# Fitting a nanobody to the C-terminal domain of EF-1-gamma

A surface that mixes aromatic rings, charged side chains and backbone polar groups poses an awkward problem: a binder has to cover the greasy parts while replacing the hydrogen bonds that the polar parts make with water. A patch of strands and loops on the C-terminal domain of human elongation factor 1-gamma (EF-1-gamma) posed that problem for a nanobody.

The target sequence: AKDPFAHLPKSTFVLDEFKRKYSNEDTLSVALPYFWEHFDKDGWSLWYSEYRFPEELTQTFMSCNLITGMFQRLDKLRKNAFASVILFGTNNSSSISGVWVFRGQELAFPLSPDWQVDYESYTWRKLDPGSEETQTLVREYFSWEGAFQHVGKAFNQGKIFK

The starting nanobody: EVQLVESGGGVVQPGGSLRLSCAASGFTISKNAMYWYRQAAGIERELIASIDTLGSTEYVDSVKGRFTISRDNSENTMYLQMNSLRAEDTGLYYCAAIVRISSKDERRQYWGQGTLVTVSS

A model of the two together, with the target as the first chain:
Amino acid sequence: AKDPFAHLPKSTFVLDEFKRKYSNEDTLSVALPYFWEHFDKDGWSLWYSEYRFPEELTQTFMSCNLITGMFQRLDKLRKNAFASVILFGTNNSSSISGVWVFRGQELAFPLSPDWQVDYESYTWRKLDPGSEETQTLVREYFSWEGAFQHVGKAFNQGKIFK
Amino acid sequence: EVQLVESGGGVVQPGGSLRLSCAASGFTISKNAMYWYRQAAGIERELIASIDTLGSTEYVDSVKGRFTISRDNSENTMYLQMNSLRAEDTGLYYCAAIVRISSKDERRQYWGQGTLVTVSS
């Protein structure tokens, strides 16, 4: 089928409206309050991802290209997803992790041949939208503000999939 | 072009005070999260203080109550007031900012060159 999500019930969370607020308004005071007020935990899911091979991330510009290349191959997923993926650290001491929003309750990548990026090079953990851990992750990853204490490396560069 | 320039480092005795400045150009500090890091010899840079776009501050435990981050938006300058300095505070102090780098939602952390603080008797 050309839309793997066509069978899902309509959701009250309008992703395009969130994306518009994210792009045009303050993230901490407007976009994130909107996100939590309107997020539909039954129709959408939140995921934390980490690149599995940080020892291979030897040069930061190549690590950034890895993220950009993934996003470019996912153009057809944009209407049903939003993500913030961050490169942390420096040459030879880097990591990549991100927070993703997907339509439905399953990881999106296997659902279409159009989305067959190298997602298996990342770990994927489904997040509980009600937990304090998730609220901290979403706040830090969507705003790019905060200590990122779970990582232990300094922010280098972040990219938004929308 | 984004630039961050630290100043105010120097040599001070234990118990003394210093005020570091970070002059920013090429972006507006009130619209970006700003950070102070420090780097002691043989250790990776560590975050010690942050101030977000809403003015909320956070500190690592080792500097709480002794260091204060602030900013002067009219001068586009961030500060770190360091009181009750200890030998272990010796190191190179960097300011940092996460700044938007394109019309897409891409941001990069920028660093100053650092200013040296030496706490010795």

Every structure and change in binding described here was predicted, not measured. A script chose the mutations, applying each round to the best design so far. Residues are numbered sequentially along each chain, not by an antibody scheme. The starting nanobody could not be placed on the target with confidence.

## Round 1: R107L

R107L, in the nanobody's third binding loop (CDR3), left predicted binding about the same. Leucine replaced a long, positive side chain with a branched hydrocarbon, but neither version had a reliable pose. The starting design stayed.

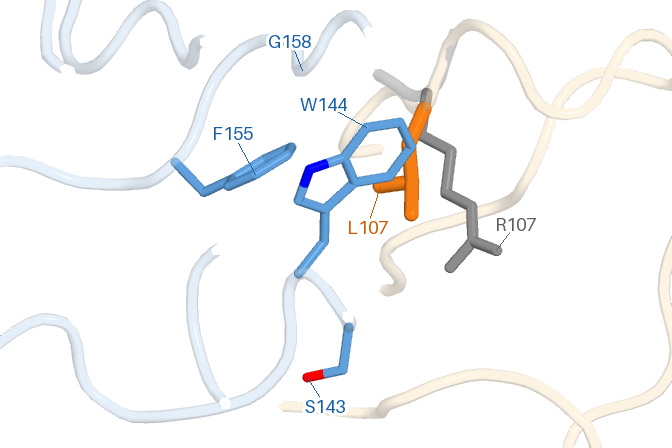
R107L, with the old side chain in gray, the new one in orange, and target residues S143, W144, F155 and G158 in blue. Each close-up shows one of several predicted models, with close polar atoms joined by dashes; only those that persist from model to model count as bonds in the text.

## Round 2: E106Q

Next door, E106Q ranked worse. Glutamine kept the shape of glutamate while removing its negative charge. With the pose still uncertain, no contact could explain the decline, and the mutation was dropped.

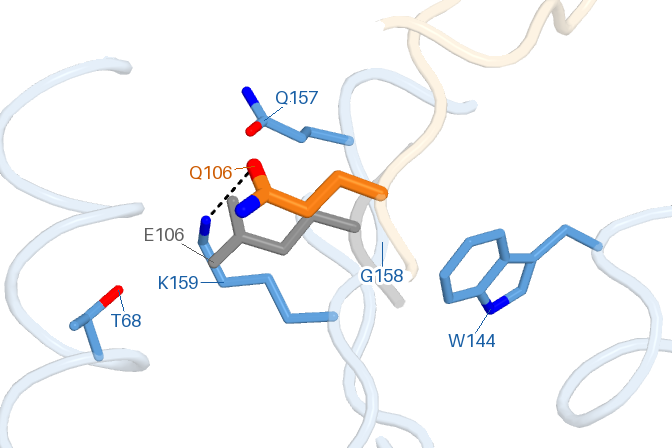
E106Q, shown with target residues T68, W144, Q157, G158 and K159.

## Round 3: T53M, I98M, I101Y and E106Y

Combining T53M in CDR2 with I98M, I101Y and E106Y in CDR3 was predicted to diminish binding. Methionines and tyrosines offer ample surface for packing, yet no convincing interface emerged. The set was discarded, with no single member identifiable as the cause.

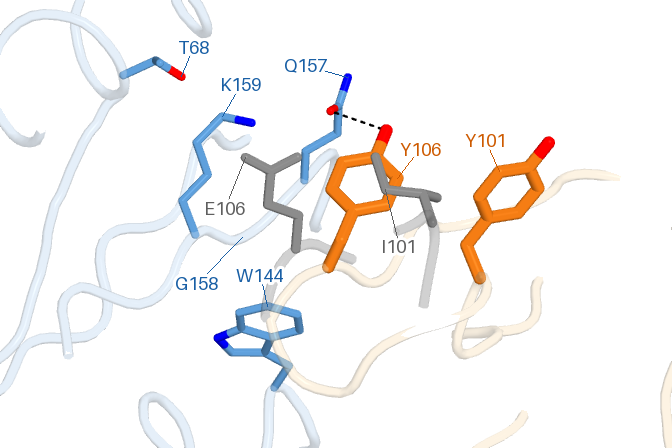
E106Y and I101Y, with target residues T68, W144, Q157, G158 and K159.

## Round 4: D52A, L54M, I98M and D105V

With D52A and L54M in CDR2 and I98M and D105V in CDR3, the modelled interaction got weaker. Both aspartates gave way to small hydrophobic residues, making the loops less acidic. The placement remained too doubtful to interpret, and the starting design stood.

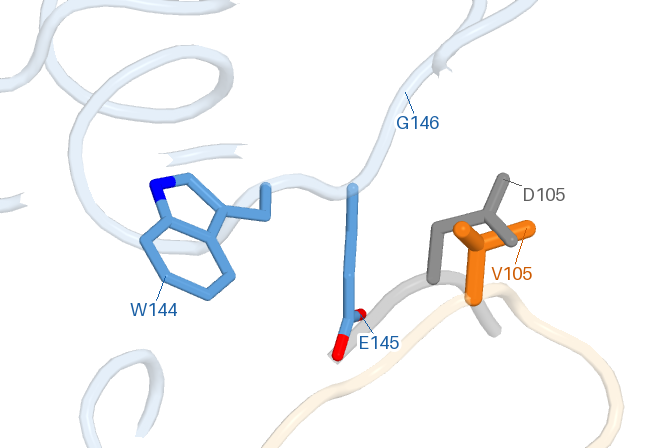
D105V, with the old binder overlaid on the new pose beside target residues W144, E145 and G146.

## Round 5: R107K

R107K in CDR3 was predicted to boost binding greatly, and it became the best design so far. The nanobody now had a well-defined pose. Its K107 lay against target W144, and its backbone hydrogen-bonded to the backbone of G158, in a target strand.

Lysine carries its charge at the end of a hydrocarbon chain that can rest on an aromatic ring. Arginine can do much the same, however, so these contacts did not explain why such a conservative swap mattered so much.

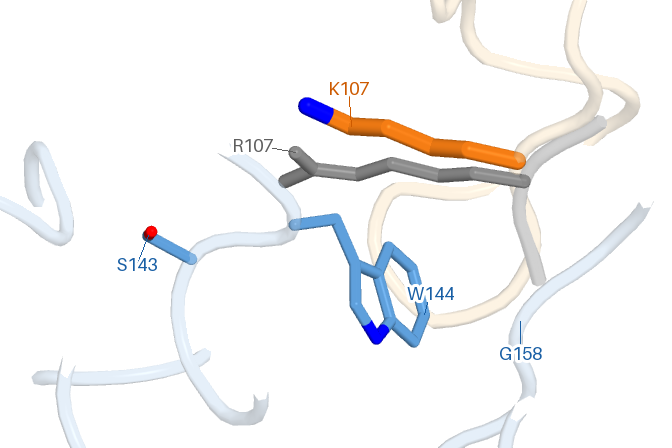
R107K, with target residues S143, W144 and G158.

## Round 6: D52N, I98W, E106T and R108M

Together, D52N, I98W, E106T and R108M ranked far worse and were rejected. The pose became uncertain again.

Beforehand, the nanobody's D52 had formed a salt bridge with target R139, though it also sat near the like-charged target E145. In CDR3, I98 had nestled against target W144 and F155, E106 had paired with target K159, and R108 had only grazed the surface. Neutralizing the acids or forcing a tryptophan against the aromatic patch could each have done harm, but this round could not separate the effects.

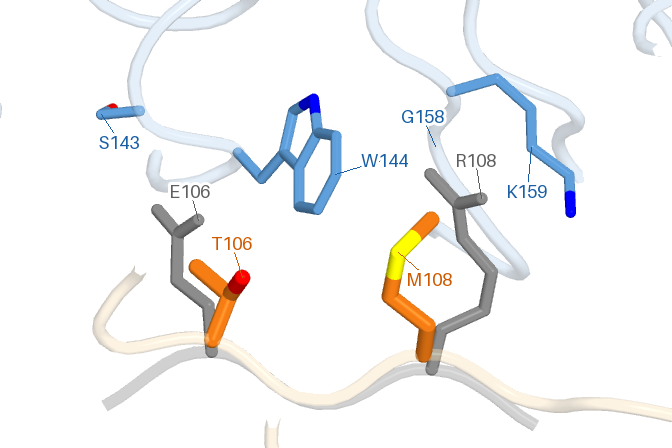
R108M and E106T, with the old binder overlaid on the new pose beside target residues S143, W144, G158 and K159.

## Round 7: K107N

K107N made the nanobody far less likely to bind, by the model. Where lysine had contacted target W144 and G158, asparagine left no dependable pose. It has the same backbone groups to offer G158, so the likelier trouble was a short, polar side chain poorly suited to covering tryptophan. K107 stayed.

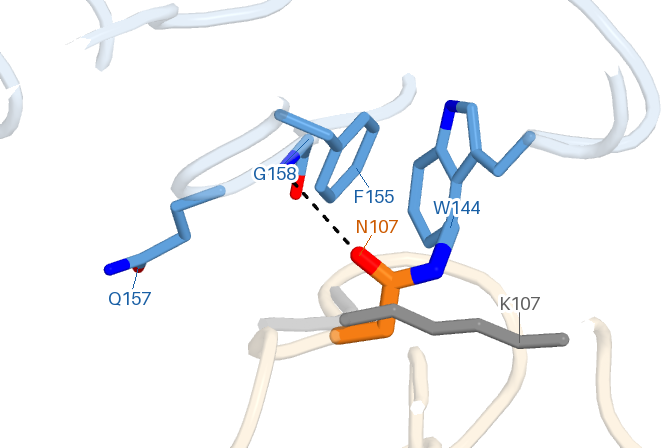
K107N, with target residues W144, F155, Q157 and G158.

## Round 8: R108M

Tried alone, R108M ranked better and was carried forward. Arginine at this CDR3 position had merely brushed target F155, N156 and Q157, whereas methionine settled against Q157. A flexible, uncharged side chain may have been easier to fit along the strand. The result also suggested that the other mutations had masked a useful one in round 6.

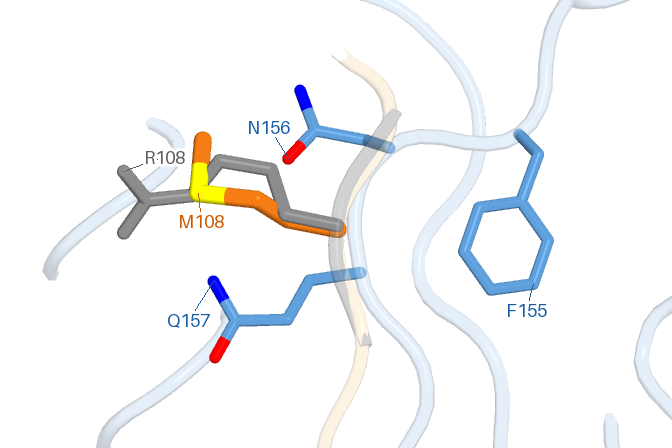
R108M, with target residues F155, N156 and Q157.

## Round 9: A33K, D105E, E106H and K107S

The modelled interaction got much weaker with A33K in CDR1 and D105E, E106H and K107S in CDR3. No trustworthy pose remained, and none of the mutations was kept.

Every replaced residue had been at the interface. The nanobody's A33 had touched target E145, while D105 had made a backbone hydrogen bond with target I160 and a salt bridge with target K162. E106 had paired with target K159, and K107 had covered target W144. Serine may have shared asparagine's shortcomings at 107, but the blame could not be assigned.

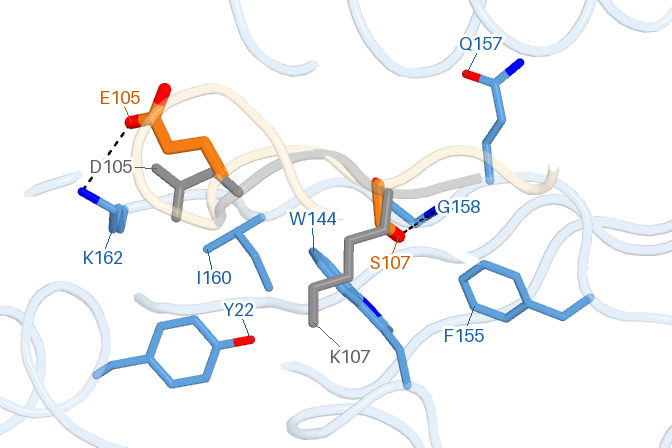
D105E and K107S, with target residues including W144, G158, I160 and K162.

## Round 10: D52Y, T53S, K104P and Q109M

D52Y and T53S in CDR2, together with K104P and Q109M in CDR3, were predicted to boost binding. All four entered the best design so far.

Tyrosine at 52 removed a negative charge from beside target E145, lay against E145 and G146, and hydrogen-bonded to the backbone of target A147. Serine at 53 kept threonine's hydrogen bonds to E145, though not its packing. Methionine at 109 preserved glutamine's contact with target F155 and its backbone bond to target N156, and added packing against N156.

There were losses too. Proline at 104 gave up lysine's hydrogen bonds to target Y22, E25 and T27, and the nanobody's Y35 and I101 stopped packing against target G146 and Q157, respectively. Its E58, meanwhile, no longer sat near target E140. Less repulsion and new packing plausibly outweighed the costs.

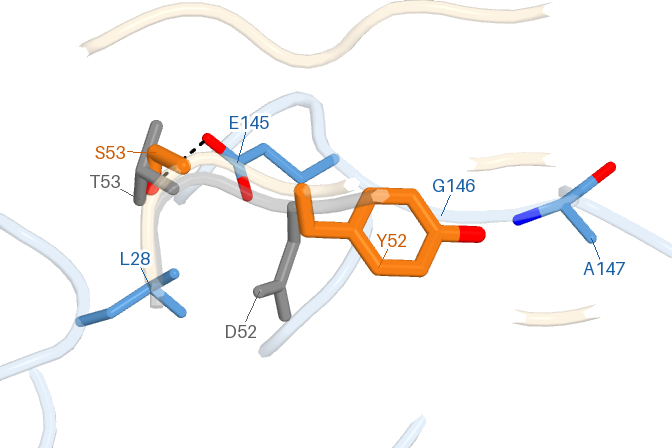
D52Y and T53S, with target residues L28, E145, G146 and A147.

## Round 11: N32Y

N32Y in CDR1 ranked worse and was set aside. Asparagine had made glancing contact with target E145, and the larger tyrosine found no lasting partner. A hydrogen bond appeared elsewhere, between framework E44 and target S93. These small changes did not clearly account for the decline.

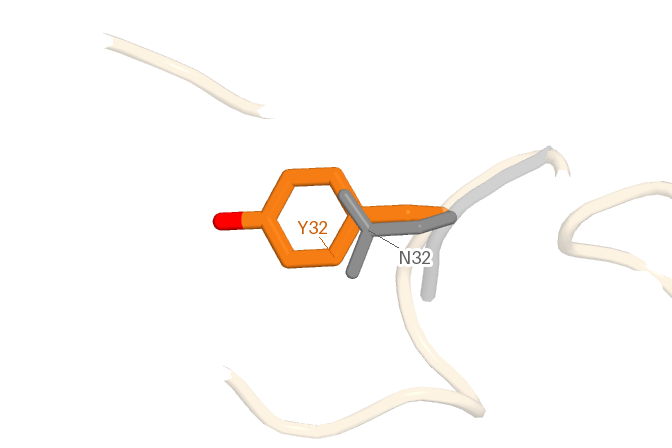
N32Y, with no target residue close enough to be drawn.

## Round 12: S53T, R100E, P104K and K107R

S53T, R100E, P104K and K107R together left the modelled interaction essentially unchanged, so the round 10 design stayed. T53 recovered its packing against target E145, and K104 its hydrogen bonds to target Y22, E25 and T27. Position 100 made no consistent contact with either charge. Elsewhere in CDR3, I101 regained packing while E106 and M109 lost some.

Arginine at 107 contacted target W144 and G158 just as lysine had. Lysine's earlier advantage therefore seemed to depend on the surrounding sequence, although the accompanying mutations could have hidden a cost.

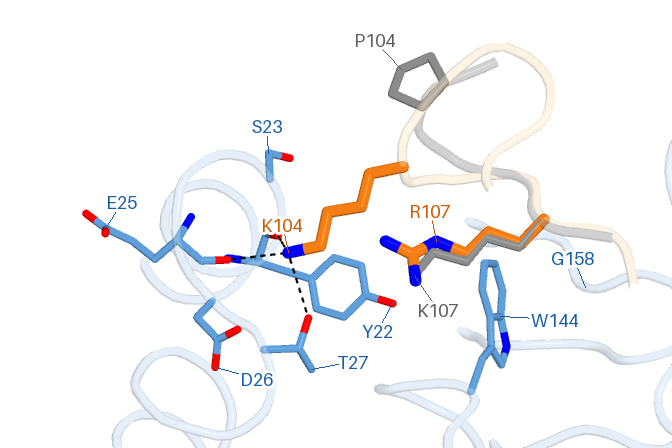
K107R and P104K, with target residues including Y22, E25, T27, W144 and G158.

## Round 13: M109Q

M109Q was predicted to diminish binding, and methionine was retained. Glutamine kept the contact with target F155 and the backbone bond to target N156, but lost the packing against N156. This reversal isolated one part of round 10 and indicated that M109 contributed, probably because a nonpolar side chain fitted better beside the phenylalanine and its neighbor.

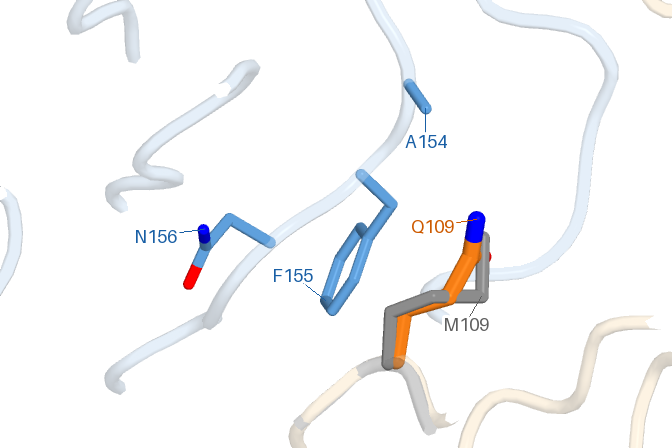
M109Q, with target residues A154, F155 and N156.

## Round 14: K107V

With K107V, the nanobody was about as likely to bind as before, by the model, and lysine stayed. Valine kept the backbone bond to target G158 and packed against target W144, F155 and G158. The neighboring M108 regained its contact with target Q157, which had lapsed since round 8.

A positive charge at 107 thus appeared dispensable in this design, given some nonpolar surface to lay on W144. Hydrophobicity was not the whole story, since leucine had done nothing for the starting sequence.

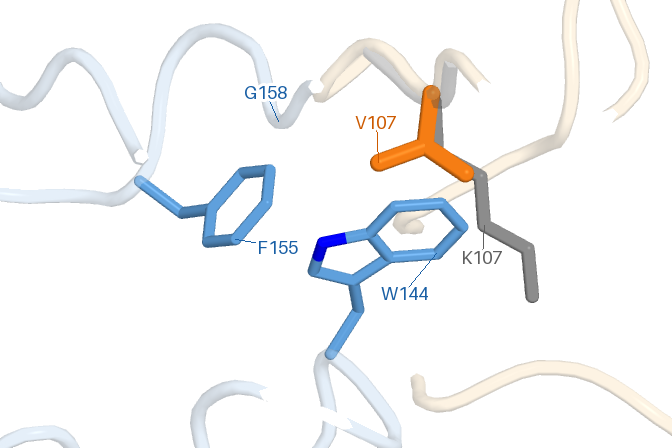
K107V, with target residues W144, F155 and G158.

## The resulting design: D52Y, T53S, K104P, R107K, R108M and Q109M

The best design overall came from round 10. It ranked far better than the start and had a confidently predicted interface.

Its sequence: EVQLVESGGGVVQPGGSLRLSCAASGFTISKNAMYWYRQAAGIERELIASIYSLGSTEYVDSVKGRFTISRDNSENTMYLQMNSLRAEDTGLYYCAAIVRISSPDEKMMYWGQGTLVTVSS

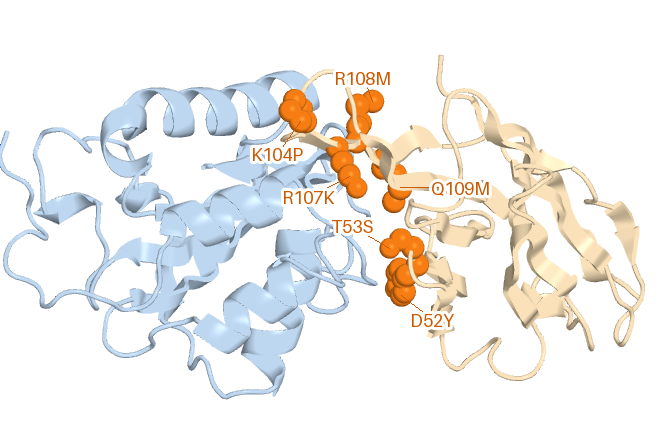
The whole final complex, with the target in pale blue, the nanobody in pale orange, and side chains that differ from the start as orange spheres.

## What this target wants from a binder

The predictions favored a CDR3 running along a target strand, with the backbones of binder residues 105, 107 and 109 hydrogen-bonded to target I160, G158 and N156. Acidic D105 and E106 met target K162 and K159, while I98, K107 and M109 laid nonpolar surface over target W144 and F155. Methionine was preferred to arginine at 108 and to glutamine at 109. Once the interface was established, valine served about as well as lysine at 107.

At the target's E145 to A147 loop, the favored design offered an uncharged tyrosine at 52 and a small hydroxyl side chain at 53, supported by A33 and Y35. Around the rim, binder L54 met target L28, L47 met target A147, and Y37 and W111 met target A154. None of these binder positions was tested alone.

The predictions argued against a short, polar residue at 107, a tyrosine at 32, and replacing E106, which ranked worse in every round that included it. Grouped mutations that hit several established CDR3 contacts at once were among the most damaging to predicted binding.